Student: The target is an anti-sigma factor antagonist from Micromonosporaceae: MTLSITTSTLADGAVEVSPRGEIDVENAYEIREAVATQLSSGSPVRIELNMRHVTFIDSVGISALVAAFQLAGVSGVKLVVTRPSRFAHRQLWVTGLLGLFGNPQPFDEETVTA

The starting antibody Fv is: VH: QVQLQESGPGLVKPSETLSLTCTVSGFSTSSYAIHWVRQAPGKGLEWLGVIAPLGLTYYNTPFTSRLTISVDTSKNQFSLKLSSVTAADTAVYYCARVLEQVFDHWGQGTLVTVSS VL: EIVLTQSPDFQSVTPKEKVTITCRASQSVSNRLHWYQQKPDQSPKLLIKHASTLESGIPSRFSGSGSGTDFTLTINSLEAEDAATYYCQQSKELPYTFGQGTKLEIK

The predicted pose of the binder on its target:
């Protein structure tokens, strides 16, 4: 399973963490570690998980997202999901986690976003 | 307005369990972490532990066997229980909210005295 | 755990003087160092966050500086109401820790 993660700082001081590919037991810890790194090395006003390019996520991956949310919460930093792929959105919906991650709208590849 | 207020018995006998409540208003108990800090008379501040959203807790190492922090979202209340207390546990106990890594609001504190 | 050592423990000061309080961390905390003021029988009050950012409503005579391991709180013209105990606190890692405190009294 291949996963890559990029991070960037947004204009308002938020940090965007953007996983690409498949999230499973072999790499799910990388999501939590990326979030932990941003919390330990900076003072983000918010963390956004951009899941536009997540093509697969299993229960271990979902647990890693929840762990990252809780880790940010200890420090009073909001963590939300943004622009989830249709697949990622469905997985959050099935697990009942859309509300936890800010009720993100699904991103459709056929829809150009501004 | 964000407010936190501690309440508890004031006096606890040695070996018994200290139980405190932190009642909050002005924010959702499911959205913010609450930390507990204590201060022995004439001494400095000591961090005890935290409860994060969804109930994840972290306790300072000396307290891991004795401390329980919990939340009742329907009552807007956080709770602290410290078992097997001794005179060394006599302190003012604070609950505090963390926002962007700082304690931005504190309760008034409540003194707990451990004495026979 | 990260130990914070403040200096001095106690200082008696004259109004309108400049006061400097230091906080030294046992390892780097980057800018995760915050300052609180505590008056007798009161809870701590946030003064400076993230080493140098003044909290809203705090008088501009307070300022903070430093990063890594060495931090300073400065009161540029002490007022009588500034008599209090001052604490630094790190949020780099759990457990959060506080300095031992610096008590300021007015001469």
């Amino acid at each position: 399973m291949t996963l890559s993660i990029t991070t960037s700082t947004l204009a308002d001081g938020a940090v965007e963490v953007s996983p690409r590919g498949e999230i499973d037991v072999e790499n799910a810890y990388e999501i939590r570690e990326a979030v932990a790194t941003q919390l330990s090395s900076g003072s983000p006003v918010r963390i956004e998980l951009n899941m536009r390019h997540v093509t697969f996520i299993d229960s271990v991956g979902i647990s890693a997202l929840v762990a990252a949310f809780q880790l940010a919460g200890v420090s009073g930093v909001k963590l939300v999901v943004t622009r989830p792929s249709r697949f990622a959105h469905r997985q959050l919906w099935v697990t009942g986690l859309l509300g936890l991650f800010g009720n993100p709208q699904p991103f459709d590849e056929e829809t150009v976003t501004a | 307005q964000v407010q936190l207020q501690e309440s508890g018995p004031g006096l606890v006998k040695p070996s018994e369990t200290l139980s405190l409540t932190c009642t909050v208003s002005g924010f959702s108990t499911s959205s913010y972490a609450i930390h507990w800090v204590r201060q022995a008379p004439g001494k400095g501040l000591e961090w005890l532990g935290v409860i994060a959203p969804l109930g994840l807790t972290y306790y300072n190492t000396p307290f891991t066997s004795r401390l329980t922090i919990s939340v009742d979202t329907s009552k807007n209340q956080f709770s602290l229980k410290l078992s097997s207390v001794t005179a060394a546990d006599t302190a003012v106990y604070y609950c505090a909210r963390v926002l962007e890594q700082v304690f931005d609001h504190w309760g008034q504190g409540t003194l707990v005295t451990v004495s026979s | 755990e990260i130990v914070l050592t403040q200096s001095p423990d106690f200082q008696s000061v004259t109004p309108k003087e400049k006061v400097t309080i230091t906080c030294r961390a046992s390892q780097s905390v980057s800018n995760r160092l915050h300052w609180y003021q505590q008056k007798p029988d009161q809870s701590p009050k946030l003064l400076i966050k993230h080493a140098s950012t003044l909290e809203s409503g705090i008088p501009s005579r307070f300022s903070g500086s430093g990063s890594g391991t060495d931090f300073t709180l400065t009161i540029n013209s002490l007022e009588a109401e500034d008599a209090a105990t001052y604490y630094c606190q790190q949020s780099k890692e759990l457990p959060y820790t506080f300095g031992q405190g610096t008590k300021l009294e007015i001469k």

Tutor: All structures and outcomes here come from computational prediction, and none from experiment.

Student: Numbering sequentially along each chain, what does heavy p.Ile34Val do? This CDR-H1 isoleucine has no consistent target contact.

Tutor: Predicted binding is essentially unchanged, so the starting design remains the parent. Valine makes no consistent contact either, which probably explains the indifference.

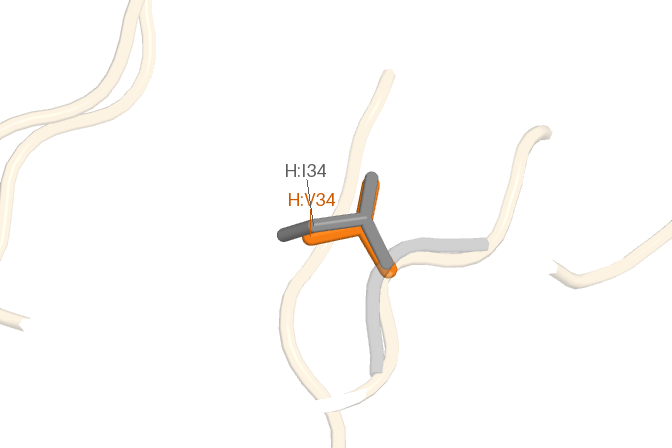
Heavy p.Ile34Val has no target residue near enough to draw; close-ups show old side chains in gray, new ones in orange and target residues in blue. The close-ups each come from a single predicted structure, whose polar contacts are dashed; the description keeps to bonds found in a majority of the models.

Student: What about heavy p.Leu99Arg, in CDR-H3? The leucine grazes target Ser75 and Gly76.

Tutor: That is predicted to weaken binding. The antibody cannot be placed reliably, so no contacts explain the loss.

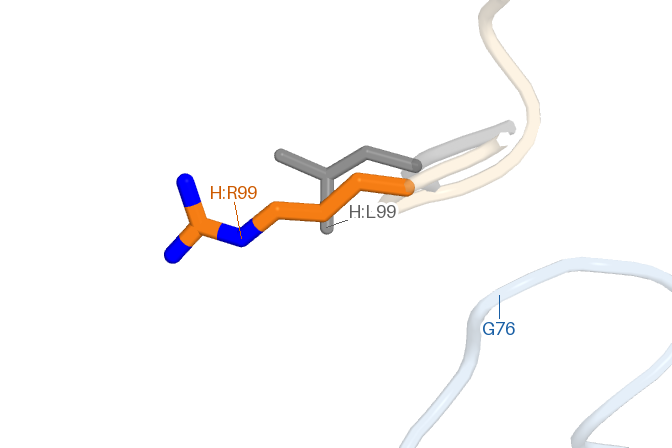
Heavy p.Leu99Arg is shown beside target Gly76.

Student: In CDR-H2, heavy Pro53 rests against target Phe69 and Gly73, and its backbone hydrogen-bonds to Gln70. How does p.Pro53Leu fare?

Tutor: By the model, this design is far less likely to bind, and its placement is uncertain. Proline's compact ring may hold the loop in a shape that fits the target helix.

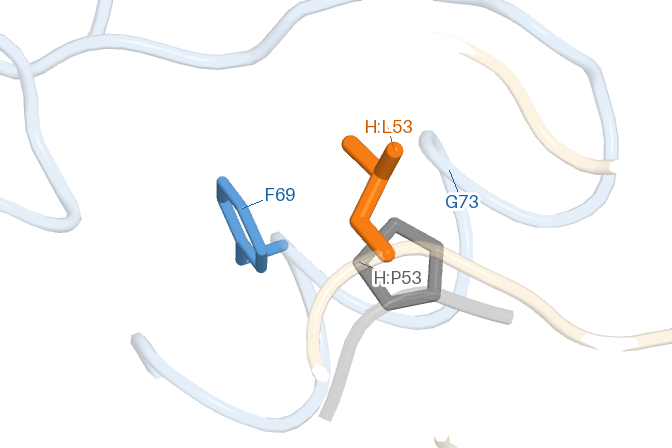
Heavy p.Pro53Leu appears with target Phe69 and Gly73.

Student: Consider heavy p.Leu56Ala + heavy p.Glu100Gln + light p.Arg32Leu. Heavy Leu56 touches target Gln70, while heavy Glu100 touches target Val45 and pairs backbones with Gly76. Light Arg32, in CDR-L1, hydrogen-bonds to the target backbone at Leu39, Ser40 and Gly42.

Tutor: Together they are predicted to strengthen binding greatly, and this design becomes the parent. Heavy Ala56 makes a backbone hydrogen bond to target Gln70. Heavy Gln100 keeps glutamate's contacts, adds target Pro44 and hydrogen-bonds to the Ser43 backbone. Light Leu32 lies against target Ser40, Gly42 and Ser43, while heavy Ala52 eases off target Val74. Glutamine can donate a hydrogen bond to a backbone carbonyl, unlike charged glutamate, which may help, but no single change can take the credit.

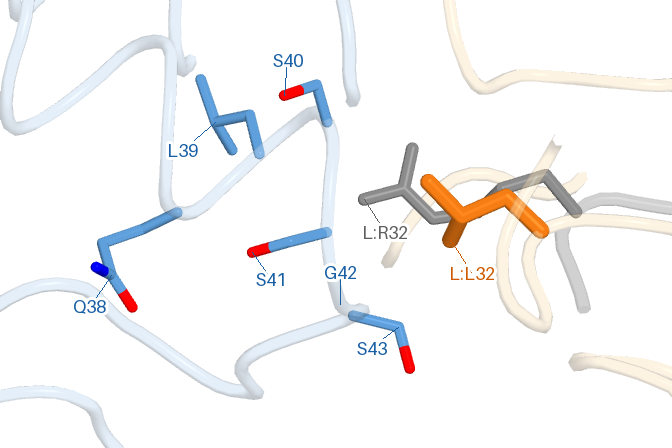
Light p.Arg32Leu is shown along target Gln38 through Ser43.

Student: In this parent, heavy Pro53 sits against target Gly73. What happens with p.Pro53Asn?

Tutor: Binding is predicted to weaken. Asparagine touches target Phe69 instead, and it presumably lacks the backbone restraint that proline provides.

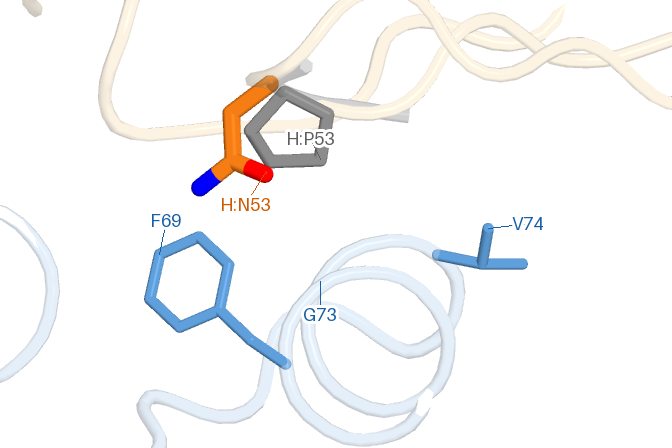
Heavy p.Pro53Asn appears with target Phe69, Gly73 and Val74.

Student: And light p.Leu32Tyr, where leucine meets target Ser40, Gly42 and Ser43?

Tutor: The model makes binding much less likely and finds no dependable arrangement. An aromatic ring may be too bulky where this target helix turns into a loop.

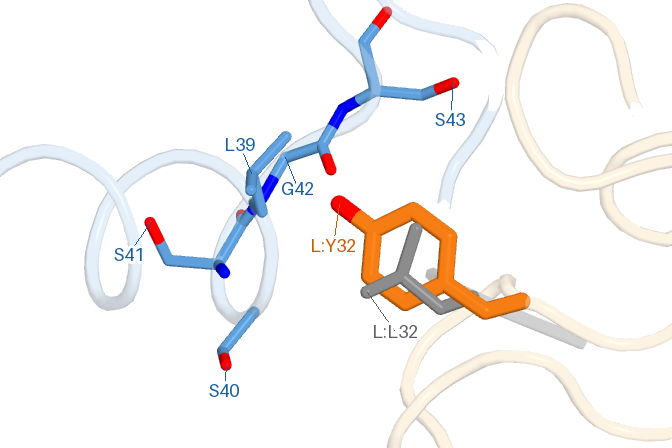
Light p.Leu32Tyr is drawn with target Leu39 through Ser43.

Student: What of heavy p.Pro53Ala + heavy p.Leu54Ile + light p.Ser30Thr? On the target, the proline contacts Gly73, the leucine Phe69, Gln70 and Leu100, and the serine Ser41.

Tutor: A large weakening is predicted. Heavy Ala53 only brushes target Phe69, heavy Ile54 loses target Leu100, and light Thr30 skims target Ser40 and Ser41. Heavy Ala56 also loses its hydrogen bond, and light Leu94 its contact with target Val74. Removing proline is a plausible cause, given the single changes there, though the others may contribute.

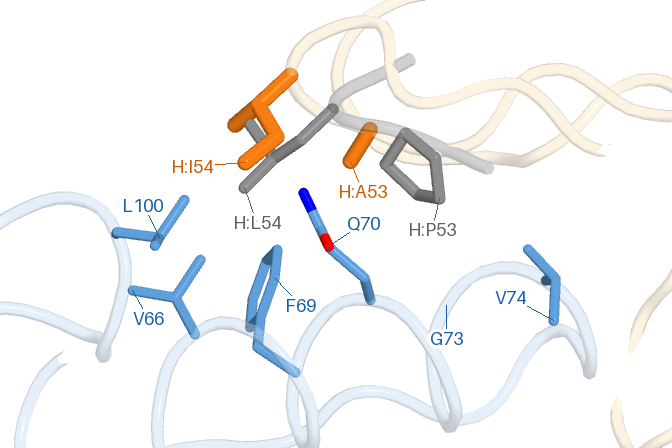
Heavy p.Pro53Ala + heavy p.Leu54Ile are shown near target Phe69, Gln70, Gly73 and Leu100.

Student: How about heavy p.Gln100Glu + light p.Leu32Arg + light p.Lys92Tyr? The glutamine engages target Ser43, Pro44, Val45 and Gly76, and the leucine target Ser40, Gly42 and Ser43. The lysine, in CDR-L3, touches target Ser40.

Tutor: This design is far less likely to bind, by the model, and yields no trustworthy contacts. Undoing two earlier changes may cost their possible benefit, but the tyrosine's share cannot be separated.

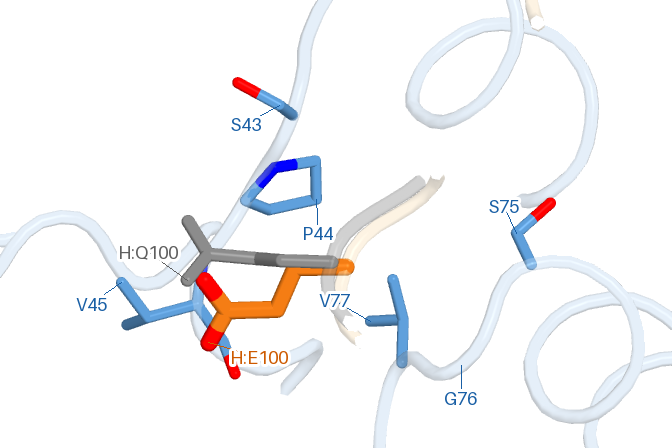
Heavy p.Gln100Glu is overlaid on the parent's pose, with target Ser43 through Val45 and Ser75 through Val77.

Student: Take heavy p.Pro53Thr + heavy p.Gly55Ser + heavy p.Leu99Tyr. The proline meets target Gly73, the glycine grazes target Gln70, and the leucine skims target Ser75 and Gly76.

Tutor: The combination is predicted to weaken binding sharply. Threonine contacts target Phe69, serine has no stable partner, and tyrosine remains as peripheral as leucine. Heavy Ala52 regains target Val74, but the hydrogen bonds from heavy Ala56 to target Gln70 and heavy Gln100 to target Ser43 disappear. Replacing both proline and glycine, with their unusual backbone preferences, may reshape CDR-H2.

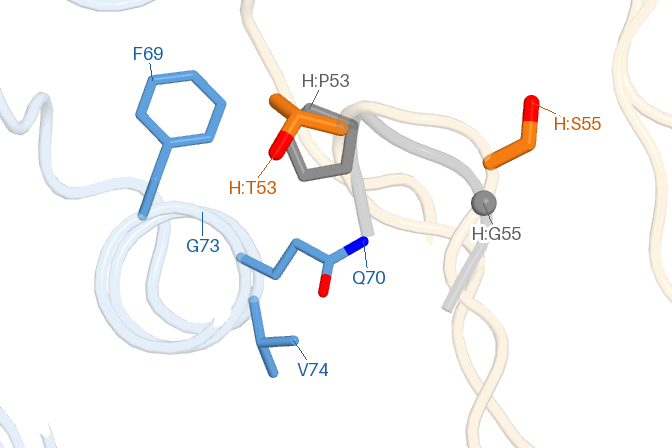
Heavy p.Pro53Thr + heavy p.Gly55Ser appear with target Phe69, Gln70, Gly73 and Val74.

Student: Heavy Ala52 only just reaches target Gln70 and Val74. What does p.Ala52Tyr do?

Tutor: It leaves the design much less likely to bind in the model, with no reliable placement. There is probably too little room for a ring beside the helix.

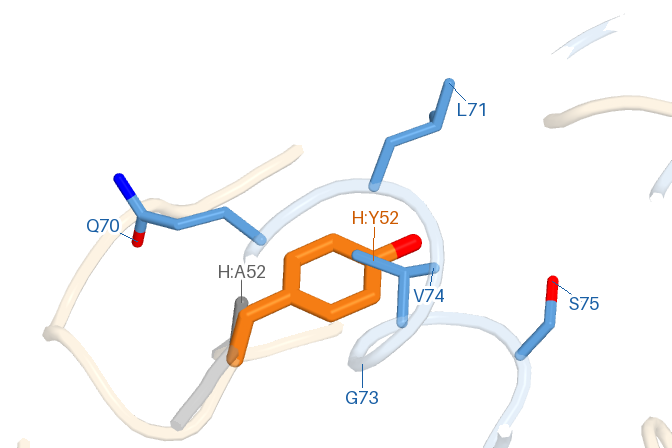
Heavy p.Ala52Tyr is overlaid on the parent's pose, near target Gln70, Leu71, Gly73, Val74 and Ser75.

Student: And heavy p.Leu54Asn? The leucine lies against target Phe69, Gln70 and Leu100.

Tutor: This is predicted to strengthen binding, and it is carried forward into the new parent. Asparagine keeps target Phe69 and Gln70 but gives up Leu100. Heavy Val98 gains target Gly76, while heavy Ala56 loses its hydrogen bond and light Leu94 leaves target Val74. A small polar amide may suit the neighboring target glutamine, but the contacts do not clearly explain the gain.

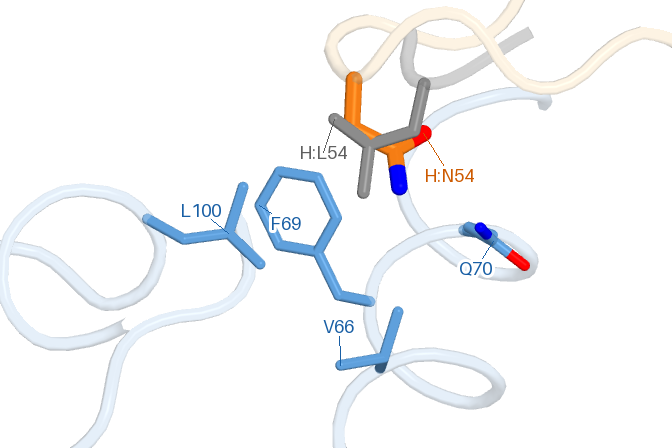
Heavy p.Leu54Asn is shown with target Val66, Phe69, Gln70 and Leu100.

Student: What about heavy p.His35Asp + heavy p.Ala56Tyr + heavy p.Tyr58Ile? The histidine hydrogen-bonds to the backbone of target Val74, and the alanine touches target Gln70. Heavy Tyr58 hydrogen-bonds to that glutamine and leans on that valine.

Tutor: Predicted binding weakens greatly. Aspartate has no lasting contact, isoleucine keeps only target Val74, and the new tyrosine touches target Gln70 and Val74. Heavy Ala52 and light His50 gain interactions, while heavy Pro53 loses target Phe69 and heavy Asn54 loses target Gln70. The lost hydrogen bonds may outweigh the additions, although no change is isolated.

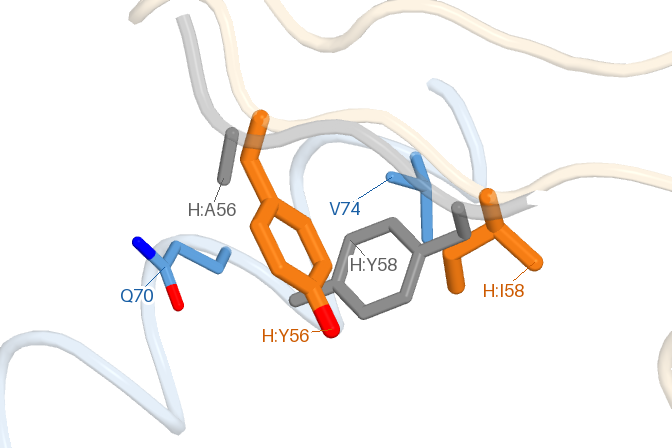
Heavy p.Ala56Tyr + heavy p.Tyr58Ile appear beside target Gln70 and Val74.

Student: Light Ser30 now brushes target Ser40 and Ser41. How does p.Ser30Asp fare?

Tutor: By the model, binding is less likely. Aspartate grazes only target Ser40, and heavy Gln100 loses target Pro44. A negative charge with no compensating partner may disturb this edge.

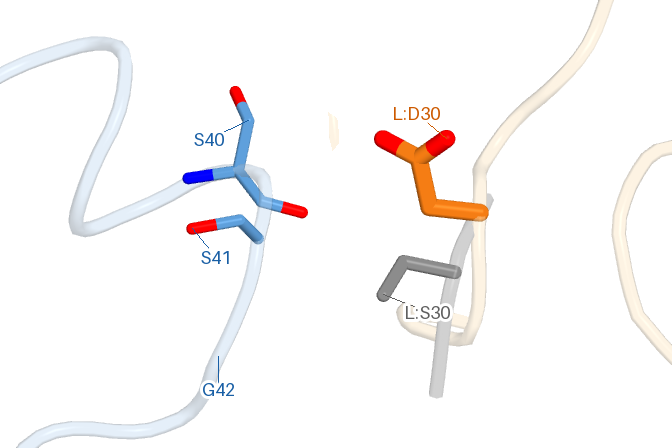
Light p.Ser30Asp is drawn with target Ser40, Ser41 and Gly42.

Student: Consider heavy p.Asn54Leu + heavy p.Gln100Glu + light p.Leu32Arg. On the target, the asparagine contacts Phe69 and Gln70, the glutamine Ser43, Pro44, Val45 and Gly76, and the leucine Ser40.

Tutor: Restoring these starting residues is predicted to weaken binding substantially. Heavy Leu54 recovers target Leu100, and light Arg32 hydrogen-bonds to target Leu39, Gly42 and Ser43, but heavy Glu100 retains only its backbone pairing with target Gly76. Light Leu94 regains target Val74, while heavy Val98 loses target Gly76. Heavy Ala56 is still present, so it alone cannot account for the parent's standing. Arginine's bonds may not repay the cost of burying charged groups.

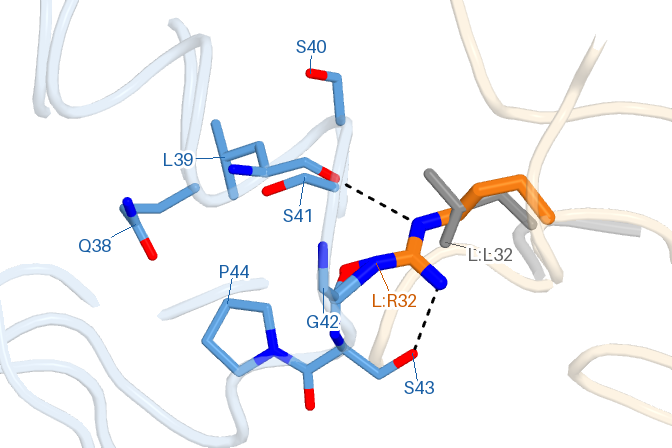
Light p.Leu32Arg is shown along target Gln38 through Pro44.

Student: What does light p.Leu32Asn do, where leucine rests on target Ser40?

Tutor: The design is less likely to bind, by the model. Asparagine hydrogen-bonds to the backbone of target Ser40, but heavy Gln100 loses target Pro44. Moderate nonpolar bulk seems to suit this spot better than an extra polar bond.

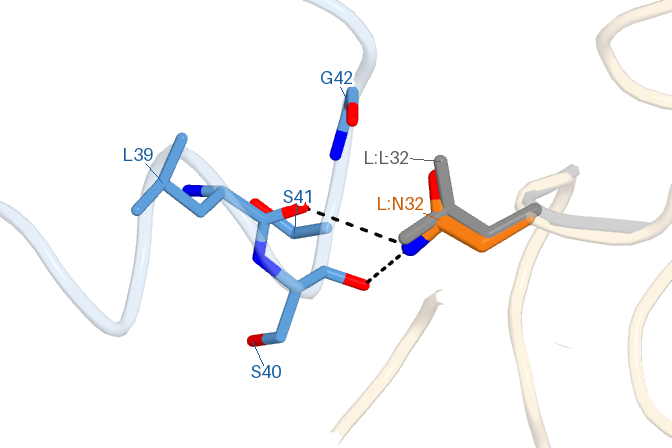
Light p.Leu32Asn appears with target Leu39 through Gly42.

Student: Which design comes out best overall?

Tutor: The one carrying heavy p.Leu54Asn + heavy p.Leu56Ala + heavy p.Glu100Gln + light p.Arg32Leu. By the model, it is far more likely to bind than the start, and its interface is confidently predicted: VH: QVQLQESGPGLVKPSETLSLTCTVSGFSTSSYAIHWVRQAPGKGLEWLGVIAPNGATYYNTPFTSRLTISVDTSKNQFSLKLSSVTAADTAVYYCARVLQQVFDHWGQGTLVTVSS VL: EIVLTQSPDFQSVTPKEKVTITCRASQSVSNLLHWYQQKPDQSPKLLIKHASTLESGIPSRFSGSGSGTDFTLTINSLEAEDAATYYCQQSKELPYTFGQGTKLEIK

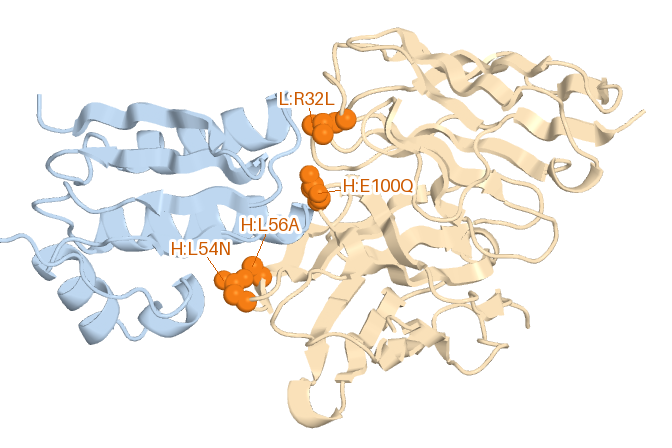
The final complex shows the target in pale blue, the antibody in pale orange and the changed side chains as orange spheres.

Student: So what does this target want from a binder?

Tutor: Along target Phe69 to Ser75, the predictions favor a compact heavy CDR-H2, with small Ala52, rigid Pro53 and polar Asn54. Heavy His35 and Tyr58 supply hydrogen bonds and heavy Ala56 touches target Gln70, though the evidence for these three comes from combined changes.

Around target Leu39 to Val45, they favor a medium-sized nonpolar side chain at light 32, serine at light 30, and probably a neutral amide at heavy 100. Heavy Gln100 and the unchanged heavy Gln101 bridge the two target segments through hydrogen bonds to their backbones.

They disfavor replacing heavy Pro53, placing tyrosine at heavy 52 or light 32, and introducing arginine at heavy 99 or aspartate at light 30. In these predictions, fit appears to matter more than simply adding bulk or hydrogen bonds.